# Redesigning a minibinder against a DUF2577 protein

The target was a DUF2577 domain-containing protein from Lactobacillaceae, possibly a single domain of it.

Target sequence: MAGETMLSWWANRGGHDSEYSDIVFGTVVTEDPLTIQISNQMMLTEAFLNLSESVTDHKVKMKIDGKETTVTVLGALKKGDGVTMIRQDGGQQFYVLEKTGGDEDE

Starting binder: DDFDELEILFNRFKRFMNGLKGIFREAVRRGLRRDARDILLLIASAYKQFQKLIDRFLEEDGNGDAIELLLEFYKFKRRIFRSIVRIVRNN

Here is the predicted structure of the unmutated complex.
């Protein structure tokens, strides 16, 4: 199956680049200004964060019962939210990909 | 039937994403950090692309079934990202 072939191909690719491969988890401490804690000693402020659309408030158009309606998706990060991030480029910037769903195990 | 097609595509998308999660798990297990990052970016990109497909459907027909599918899409995304956290923490 394609998954097994893809896995073999990735494994044989080789090479590690720890400076570019960090997956970082954090917790939102404040919302405005946005701060995300990634360890006991490190908190990221807005200058270090790049947000994907998924973790922002944004608008979606829908046609409901024949009428065009604009719905706001409330994706903005809230205090206590867990986030998955990619650390990039010497650790100066973190891309916030998506929420990890707080403390919920389901 | 346009919604039936969307539902079929969503089921295929879920299988594809579970496959990517498996590949992500193996990359993490083997310590292939750059590969794991690239797979995670691919997972995120795939969600963005499927989200656009759902958004286009809703723009034309925001019926109740389509809205329920959107909610299931969000639940599925949360589940995958929770698994990603668990995978990385467990090595």
């Amino acid at each position: 199956m394609a998954g097994e072939t893809m896995l073999s191909w990735w494994a044989n690719r080789g090479g590690h680049d720890s400076e570019y491969s960090d997956i970082v988890f954090g917790t939102v401490v404040t919302e405005d200004p946005l701060t995300i804690q990634i360890s006991n000693q490190m908190m990221l402020t807005e200058a270090f964060l790049n947000l994907s659309e998924s973790v922002t408030d944004h608008k979606v158009k829908m046609k409901i019962d024949g009428k065009e309606t604009t719905v706001t998706v409330l994706g903005a990060l809230k205090k206590g939210d867990g986030v998955t991030m990619i650390r990039q480029d010497g650790g100066q910037q973190f891309y916030v990909l998506e929420k990890t769903g707080g403390d919920e195990d389901e | 039937d346009d919604f039936d097609e969307l539902e079929i595509l969503f089921n295929r998308f879920k299988r594809f994403m579970n496959g990517l999660k498996g590949i992500f798990r193996e990359a993490v297990r083997r310590g292939l950090r750059r590969d794991a990052r690239d797979i995670l970016l691919l997972i995120a990109s795939a969600y963005k692309q499927f989200q656009k497909l759902i958004d286009r459907f809703l723009e034309e027909d925001g019926n109740g079934d389509a809205i329920e599918l959107l909610l299931e899409f969000y639940k599925f995304k949360r589940r995958i990202f929770r698994s990603i956290v668990r995978i990385v923490r467990n090595n």

All structures and binding effects described here were computed and would need confirming by experiment.

## Helix 2 and the target's strands

The first step put leucine in place of Arg37, which lay in the binder's second helix against the target's Ser21 and Ile86. Per the model, this probably lowered affinity. Leucine kept Ile86 but lost Ser21, so arginine's reach and polar tip seemed better suited to a site spanning a greasy strand and a polar loop. The starting design remained the template, the best so far and the basis for the next step.

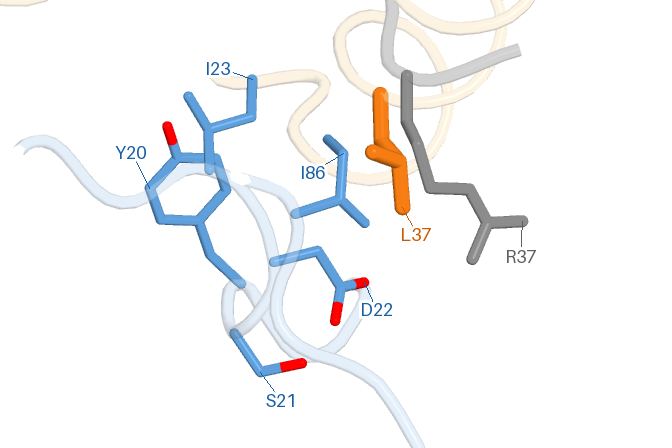
Leucine (orange) in place of binder Arg37 (gray), with target Tyr20 to Ile23 and Ile86 in blue. Each close-up shows one of several predicted models, with close polar atoms joined by dashes; some don't hold up in repeat predictions, and the text doesn't count them.

Next came methionine in place of Leu32, valine in place of Leu41 and leucine in place of Val85. Leu32 had grazed the target's Trp10, Leu41 had brushed its Ile86 and Leu97, and Val85 had rested on its Phe25 and Thr100. Predicted binding showed no net change, and the mutations were dropped. Met32 had no steady partner, Val41 just reached Ile86, Leu85 kept both neighbors, and the binder's Ala44 met target Leu97. These conservative swaps apparently left the packing much as it was.

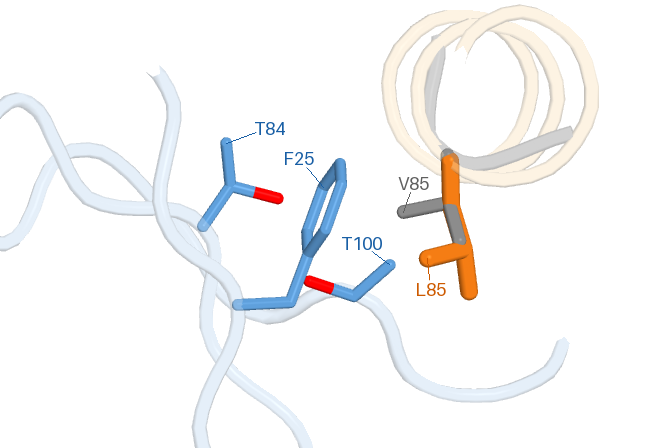
Leucine in place of binder Val85, with target Phe25, Thr84 and Thr100.

## Facing the target's N-terminal segment

The binder then took tyrosine in place of Gly31, tryptophan in place of Asp35 and tyrosine in place of Asp61. Gly31 had no regular partner, Asp35 touched the target's Trp10 and paired with its Arg13, and Asp61 skimmed its Lys63. This variant was predicted to bind far less readily and was discarded. It could not be docked with confidence. Losing a salt bridge or forcing large rings into loops might have been responsible, but the three mutations could not be separated.

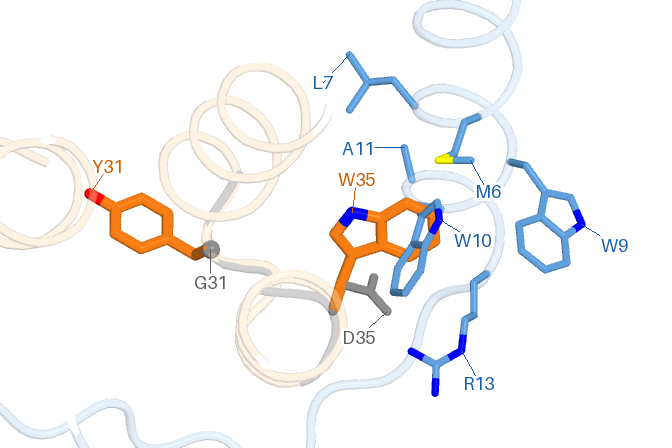
Tryptophan in place of binder Asp35 and tyrosine in place of Gly31, overlaid on the template's pose near target Met6, Leu7, Trp9, Trp10, Ala11 and Arg13.

Valine in place of Glu26 altered a helix 1 position with no lasting hold on the target. By the model, affinity probably stayed the same. Valine found no partner either, which likely explained the indifference, and the template stood.

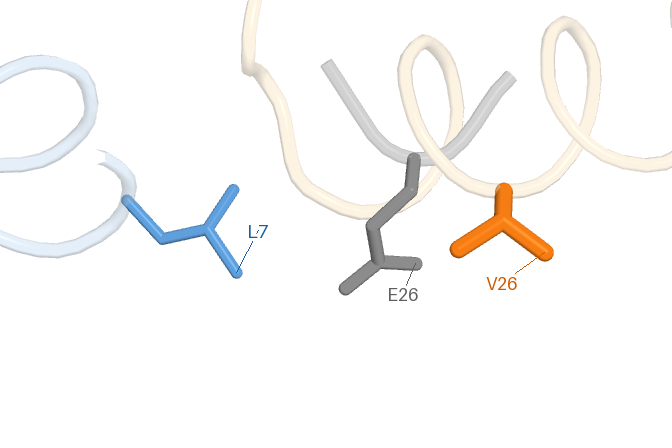
Valine in place of binder Glu26, with target Leu7.

Helix 2 was changed by valine in place of Ile39, which leaned on the target's Trp10. No net effect on computed binding followed, and isoleucine stayed. The shorter valine lost Trp10, suggesting that this contact was worth little.

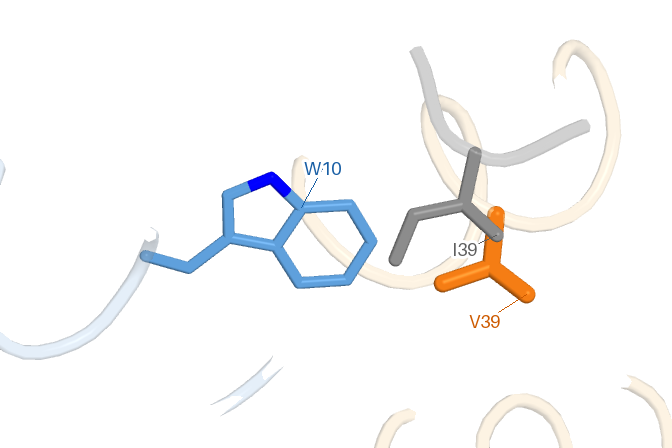
Valine in place of binder Ile39, with target Trp10.

With glutamate in place of the same Ile39, again beside target Trp10, the binder was expected to bind far less readily. No reliable pose emerged, and the mutation was rejected. Since valine had given up Trp10 harmlessly, the likelier trouble was a charge in a hydrophobic setting, perhaps disturbing the binder's own fold.

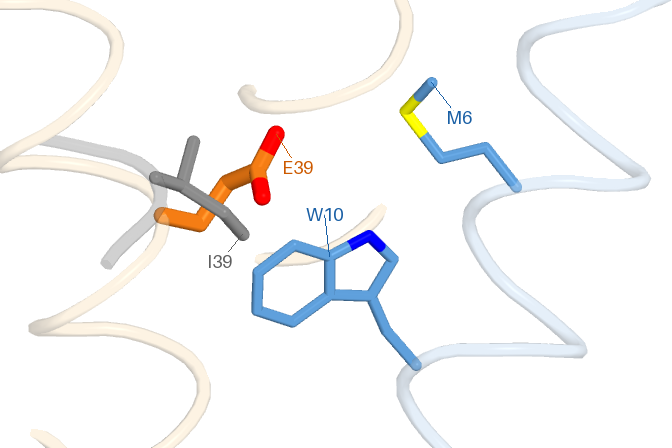
Glutamate in place of binder Ile39, overlaid on the template's pose near target Met6 and Trp10.

## The two ends of helix 2

The next step put glutamate in place of Asp55, which only just reached the target's Val60 and Lys61. The model indicated a probable gain in affinity, and this became the template. Glu55 settled against Val60, plausibly thanks to its extra methylene; glutamate also suits a helix better than aspartate does. Elsewhere, binder Gln51 hydrogen-bonded to target His58, and binder Ala44 and Phe81 met target Leu97. Binder Asp35 and Asp38 let go of target Trp10 and Arg13, respectively, so the interface seemed to shift toward the strands.

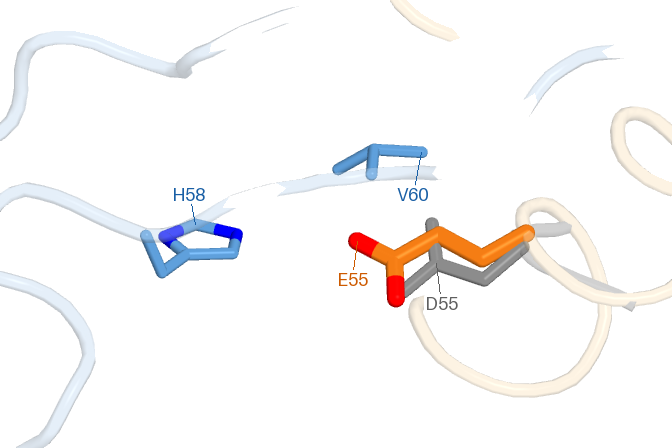
Glutamate in place of binder Asp55, with the old binder overlaid on the new pose beside target His58 and Val60.

At the helix's other end, glycine went in place of Arg33, which had no stable target contact in this template. Predicted binding was unaffected, and the template was retained. Glycine touched nothing either, and its flexibility was apparently tolerable at the start of a helix.

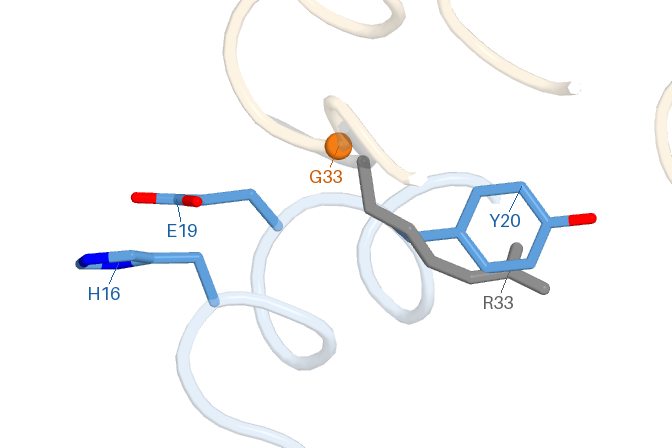
Glycine in place of binder Arg33, with target His16, Glu19 and Tyr20.

## Helix 3 and the acidic tail

In helix 3, lysine went in place of Val85, which sat on the target's Phe25 and Thr100. The binder was now predicted to bind more readily, and the mutation was carried forward. Lys85 lay against Phe25 but lost Thr100. Binder Glu59 gained a salt bridge to target Lys61, while binder Arg37, Phe81 and Arg89 lost contacts with target Asp22, Leu97 and Phe25, respectively. The contacts did not clearly explain the gain. Lysine can cover a ring with its aliphatic stem, as leucine could, but adds a charge that may have suited the target's acidic tail.

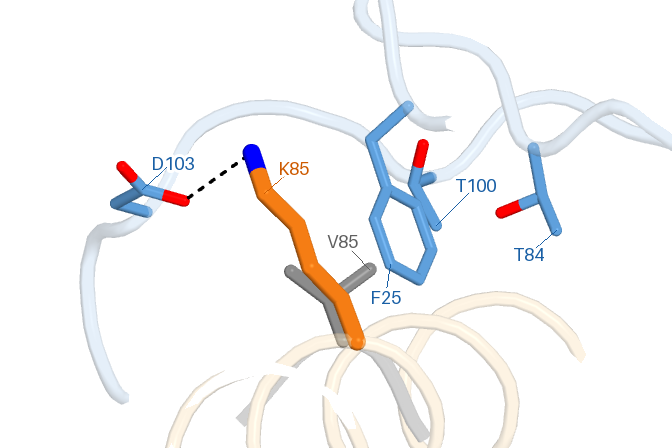
Lysine in place of binder Val85, with target Phe25, Thr84, Thr100 and Asp103.

Lysine in place of Arg82 tested the binder's salt bridge to target Glu106. Per the model, it probably left affinity unchanged, and arginine stayed. Lys82 kept the bridge and lay against Glu106, although binder Glu59 lost its pairing with target Lys61. Either positive side chain seemed to serve.

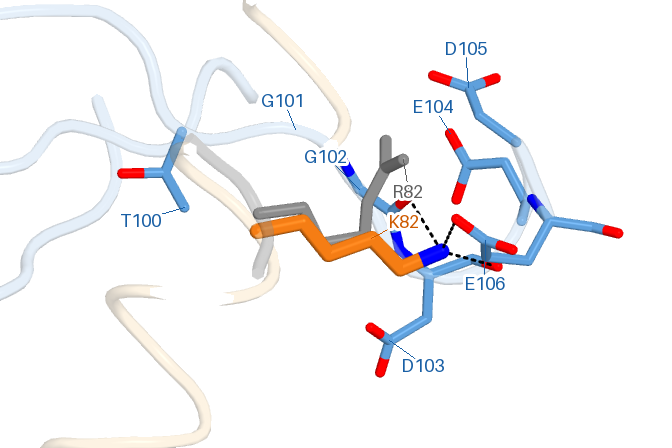
Lysine in place of binder Arg82, with target Thr100 to Glu106.

## Around the target's His58 and Met62

The binder was next changed by arginine in place of Gln51, the hydrogen-bond partner of target His58. The computed result was no net effect, so the template held. Arg51 kept that bond, packed against His58 and added a salt bridge to target Glu53. Exposed salt bridges often barely repay the cost of shedding water, which may have applied here.

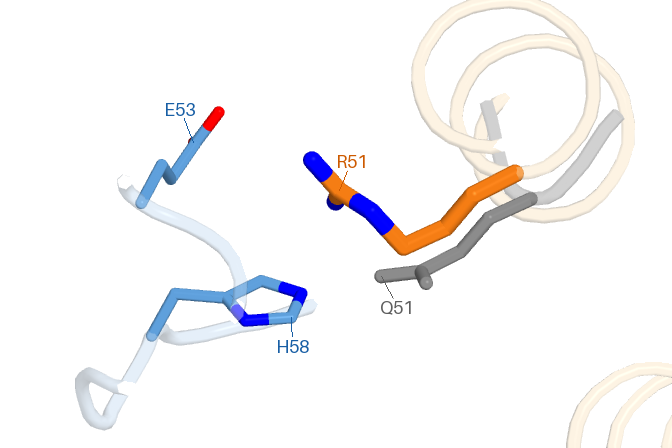
Arginine in place of binder Gln51, with target Glu53 and His58.

Proline in place of Arg34, glutamine in place of Glu55 and aspartate in place of Ile67 came together. Arg34 had skirted the target's Gly14 and Gly15, Glu55 had engaged its His58 and Val60, and Ile67 had rested on its Met62. This binder was expected to bind much less readily and was set aside. No credible pose was found. A carboxylate against methionine or a proline in a helix could have done the damage, though neither was tested alone.

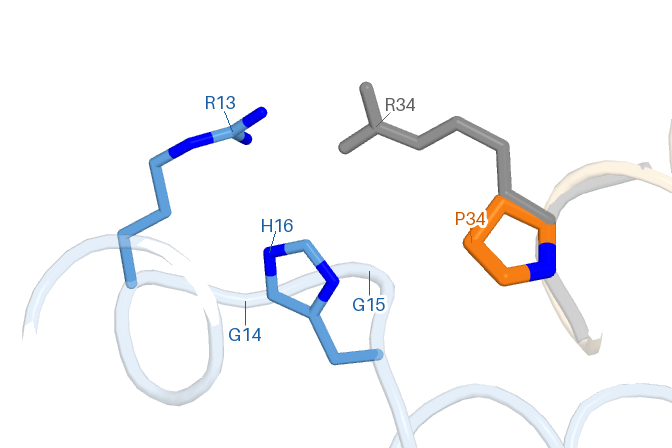
Proline in place of binder Arg34, overlaid on the template's pose near target Arg13 to His16.

Another step put alanine in place of Arg34, phenylalanine in place of Leu40 and leucine in place of Gly62. Arg34 again grazed the target's Gly14 and Gly15, Leu40 nestled among its Ile23, Ile86 and Leu97, and Gly62 made a backbone hydrogen bond with its Lys63. Modelled affinity fell sharply, and none was kept. The placement became uncertain. Phenylalanine might have crowded the hydrophobic patch, or leucine strained a loop that needed glycine, but the blame could not be assigned.

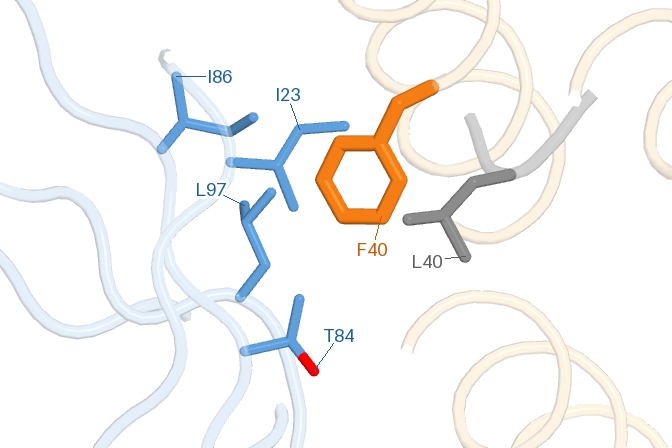
Phenylalanine in place of binder Leu40, with target Ile23, Thr84, Ile86 and Leu97.

Arginine in place of Gln51 then returned, with tyrosine in place of Leu70 and leucine in place of Arg89. Gln51 had bonded to the target's His58, Leu70 had no steady partner, and Arg89 scarcely reached its Phe25. Predicted binding was enhanced, and all three entered the template. Arg51 lay on His58, Tyr70 reached target Met62 and Val73, and Leu89 covered Phe25. As Arg51 alone had made no difference, the new hydrophobic packing was the likelier cause, though neither Tyr70 nor Leu89 was isolated.

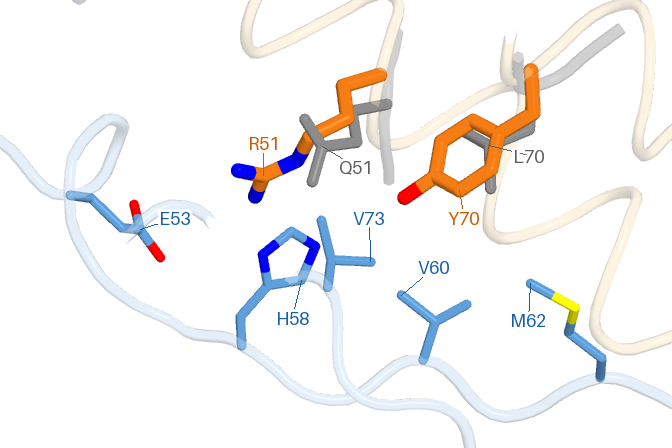
Tyrosine in place of binder Leu70 and arginine in place of Gln51, with target Glu53, His58, Val60, Met62 and Val73.

## Near Leu97 and along the rim

Lysine in place of Arg82 was tried on this template, where the arginine touched target Asp103. The binder was predicted to bind as before, and arginine was retained. Lys82 merely brushed target Thr100. The shifting partners suggested a mobile tail that offered no fixed anchor.

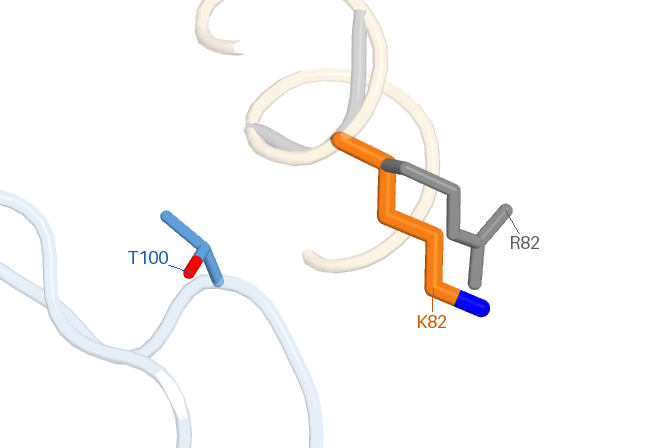
Lysine in place of binder Arg82, with the old binder overlaid on the new pose beside target Thr100.

Serine went in place of Ala44, which packed against the target's Leu97. According to the model, affinity probably did not change, and alanine stayed. Serine kept the contact, presumably being small enough to fit the same space.

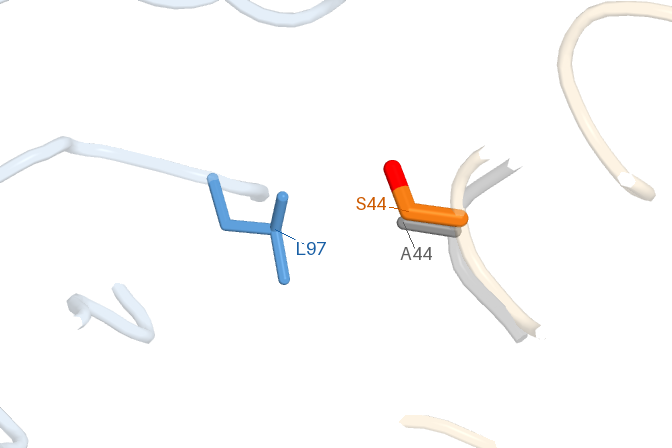
Serine in place of binder Ala44, with target Leu97.

The binder's loop received serine in place of Asn63, which made no consistent target contact. Nothing changed in computed binding, and the mutation was left out. Ser63 only grazed target Lys63, probably too lightly to matter.

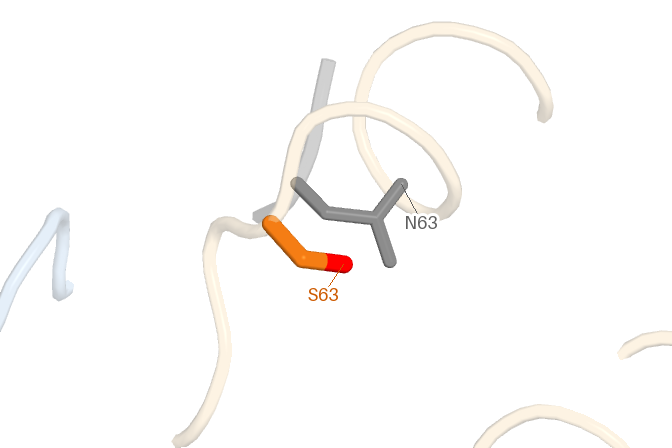
Serine in place of binder Asn63, with no target residue close enough to be drawn.

Arginine in place of Leu32, serine in place of Ala44 and methionine in place of Phe81 followed. Leu32 had no regular partner, while Ala44 touched the target's Leu97 and Phe81 its Glu98. The binder was expected to bind about as readily, so the template stood. Arg32 stayed clear of the target, Ser44 kept Leu97 and hydrogen-bonded to Glu98, and Met81 touched Glu98 and target Thr84. The new bond may simply have replaced one with water, or the mutations offset each other.

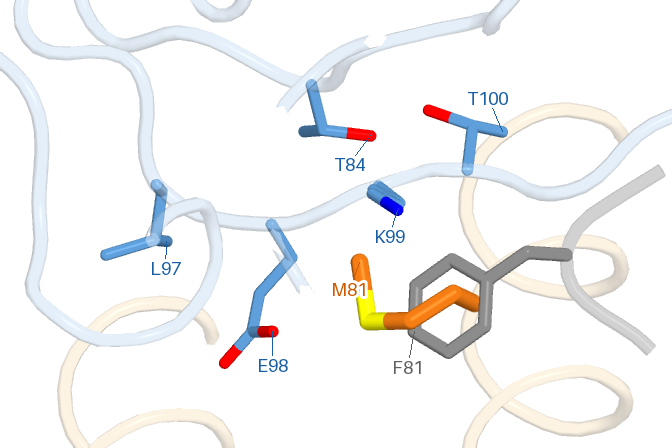
Methionine in place of binder Phe81, with target Thr84 and Leu97 to Thr100.

Glycine in place of Arg33 was revisited, the arginine now forming a salt bridge with target Asp22. Per the model, affinity was probably unaltered, and arginine stayed. Glycine lost the bridge and gained nothing, implying that this peripheral pairing contributed little.

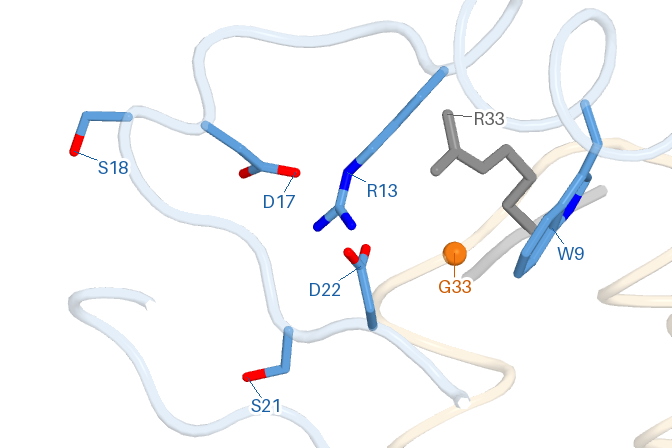
Glycine in place of binder Arg33, with target Trp9, Arg13, Asp17, Ser18, Ser21 and Asp22.

## The interface as a whole

The best design carried Arg51, Glu55, Tyr70, Lys85 and Leu89. It was predicted to bind far better than the starting binder, with a confidently modelled interface.

Final binder: DDFDELEILFNRFKRFMNGLKGIFREAVRRGLRRDARDILLLIASAYKQFRKLIERFLEEDGNGDAIELYLEFYKFKRRIFRSIKRIVLNN

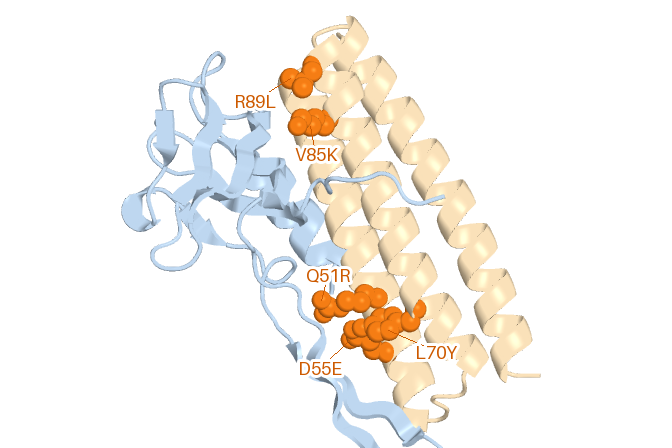
The final complex, with the target pale blue, the binder pale orange and the side chains that differ from the start as orange spheres.

The predictions favored hydrophobic coverage of the target's strands. Binder Phe24 and Leu40 covered target Ile23, with Leu40 and a small residue at binder position 44 against Leu97. Target Phe25 took the binder's Val88, Leu89 and the stem of Lys85, while target Met62 took Leu58 and Tyr70. Long, polar-tipped side chains suited the margins: binder Arg37 across target Ser21 and Ile86, and Glu55 at target His58 and Val60. Binder Lys77 and Glu59 paired with target Glu98 and Lys61, and the backbones of binder Leu58 and Gly62 bonded to target Lys63.

Adding or removing salt bridges at binder positions 33, 51 and 82 made little predicted difference. The models argued against a negative charge at binder position 39 and against leucine at 37. Less certainly, since these came in combinations, they also disfavored bulky residues at binder positions 31, 35, 40, 61 and 62, proline at 34 and aspartate at 67.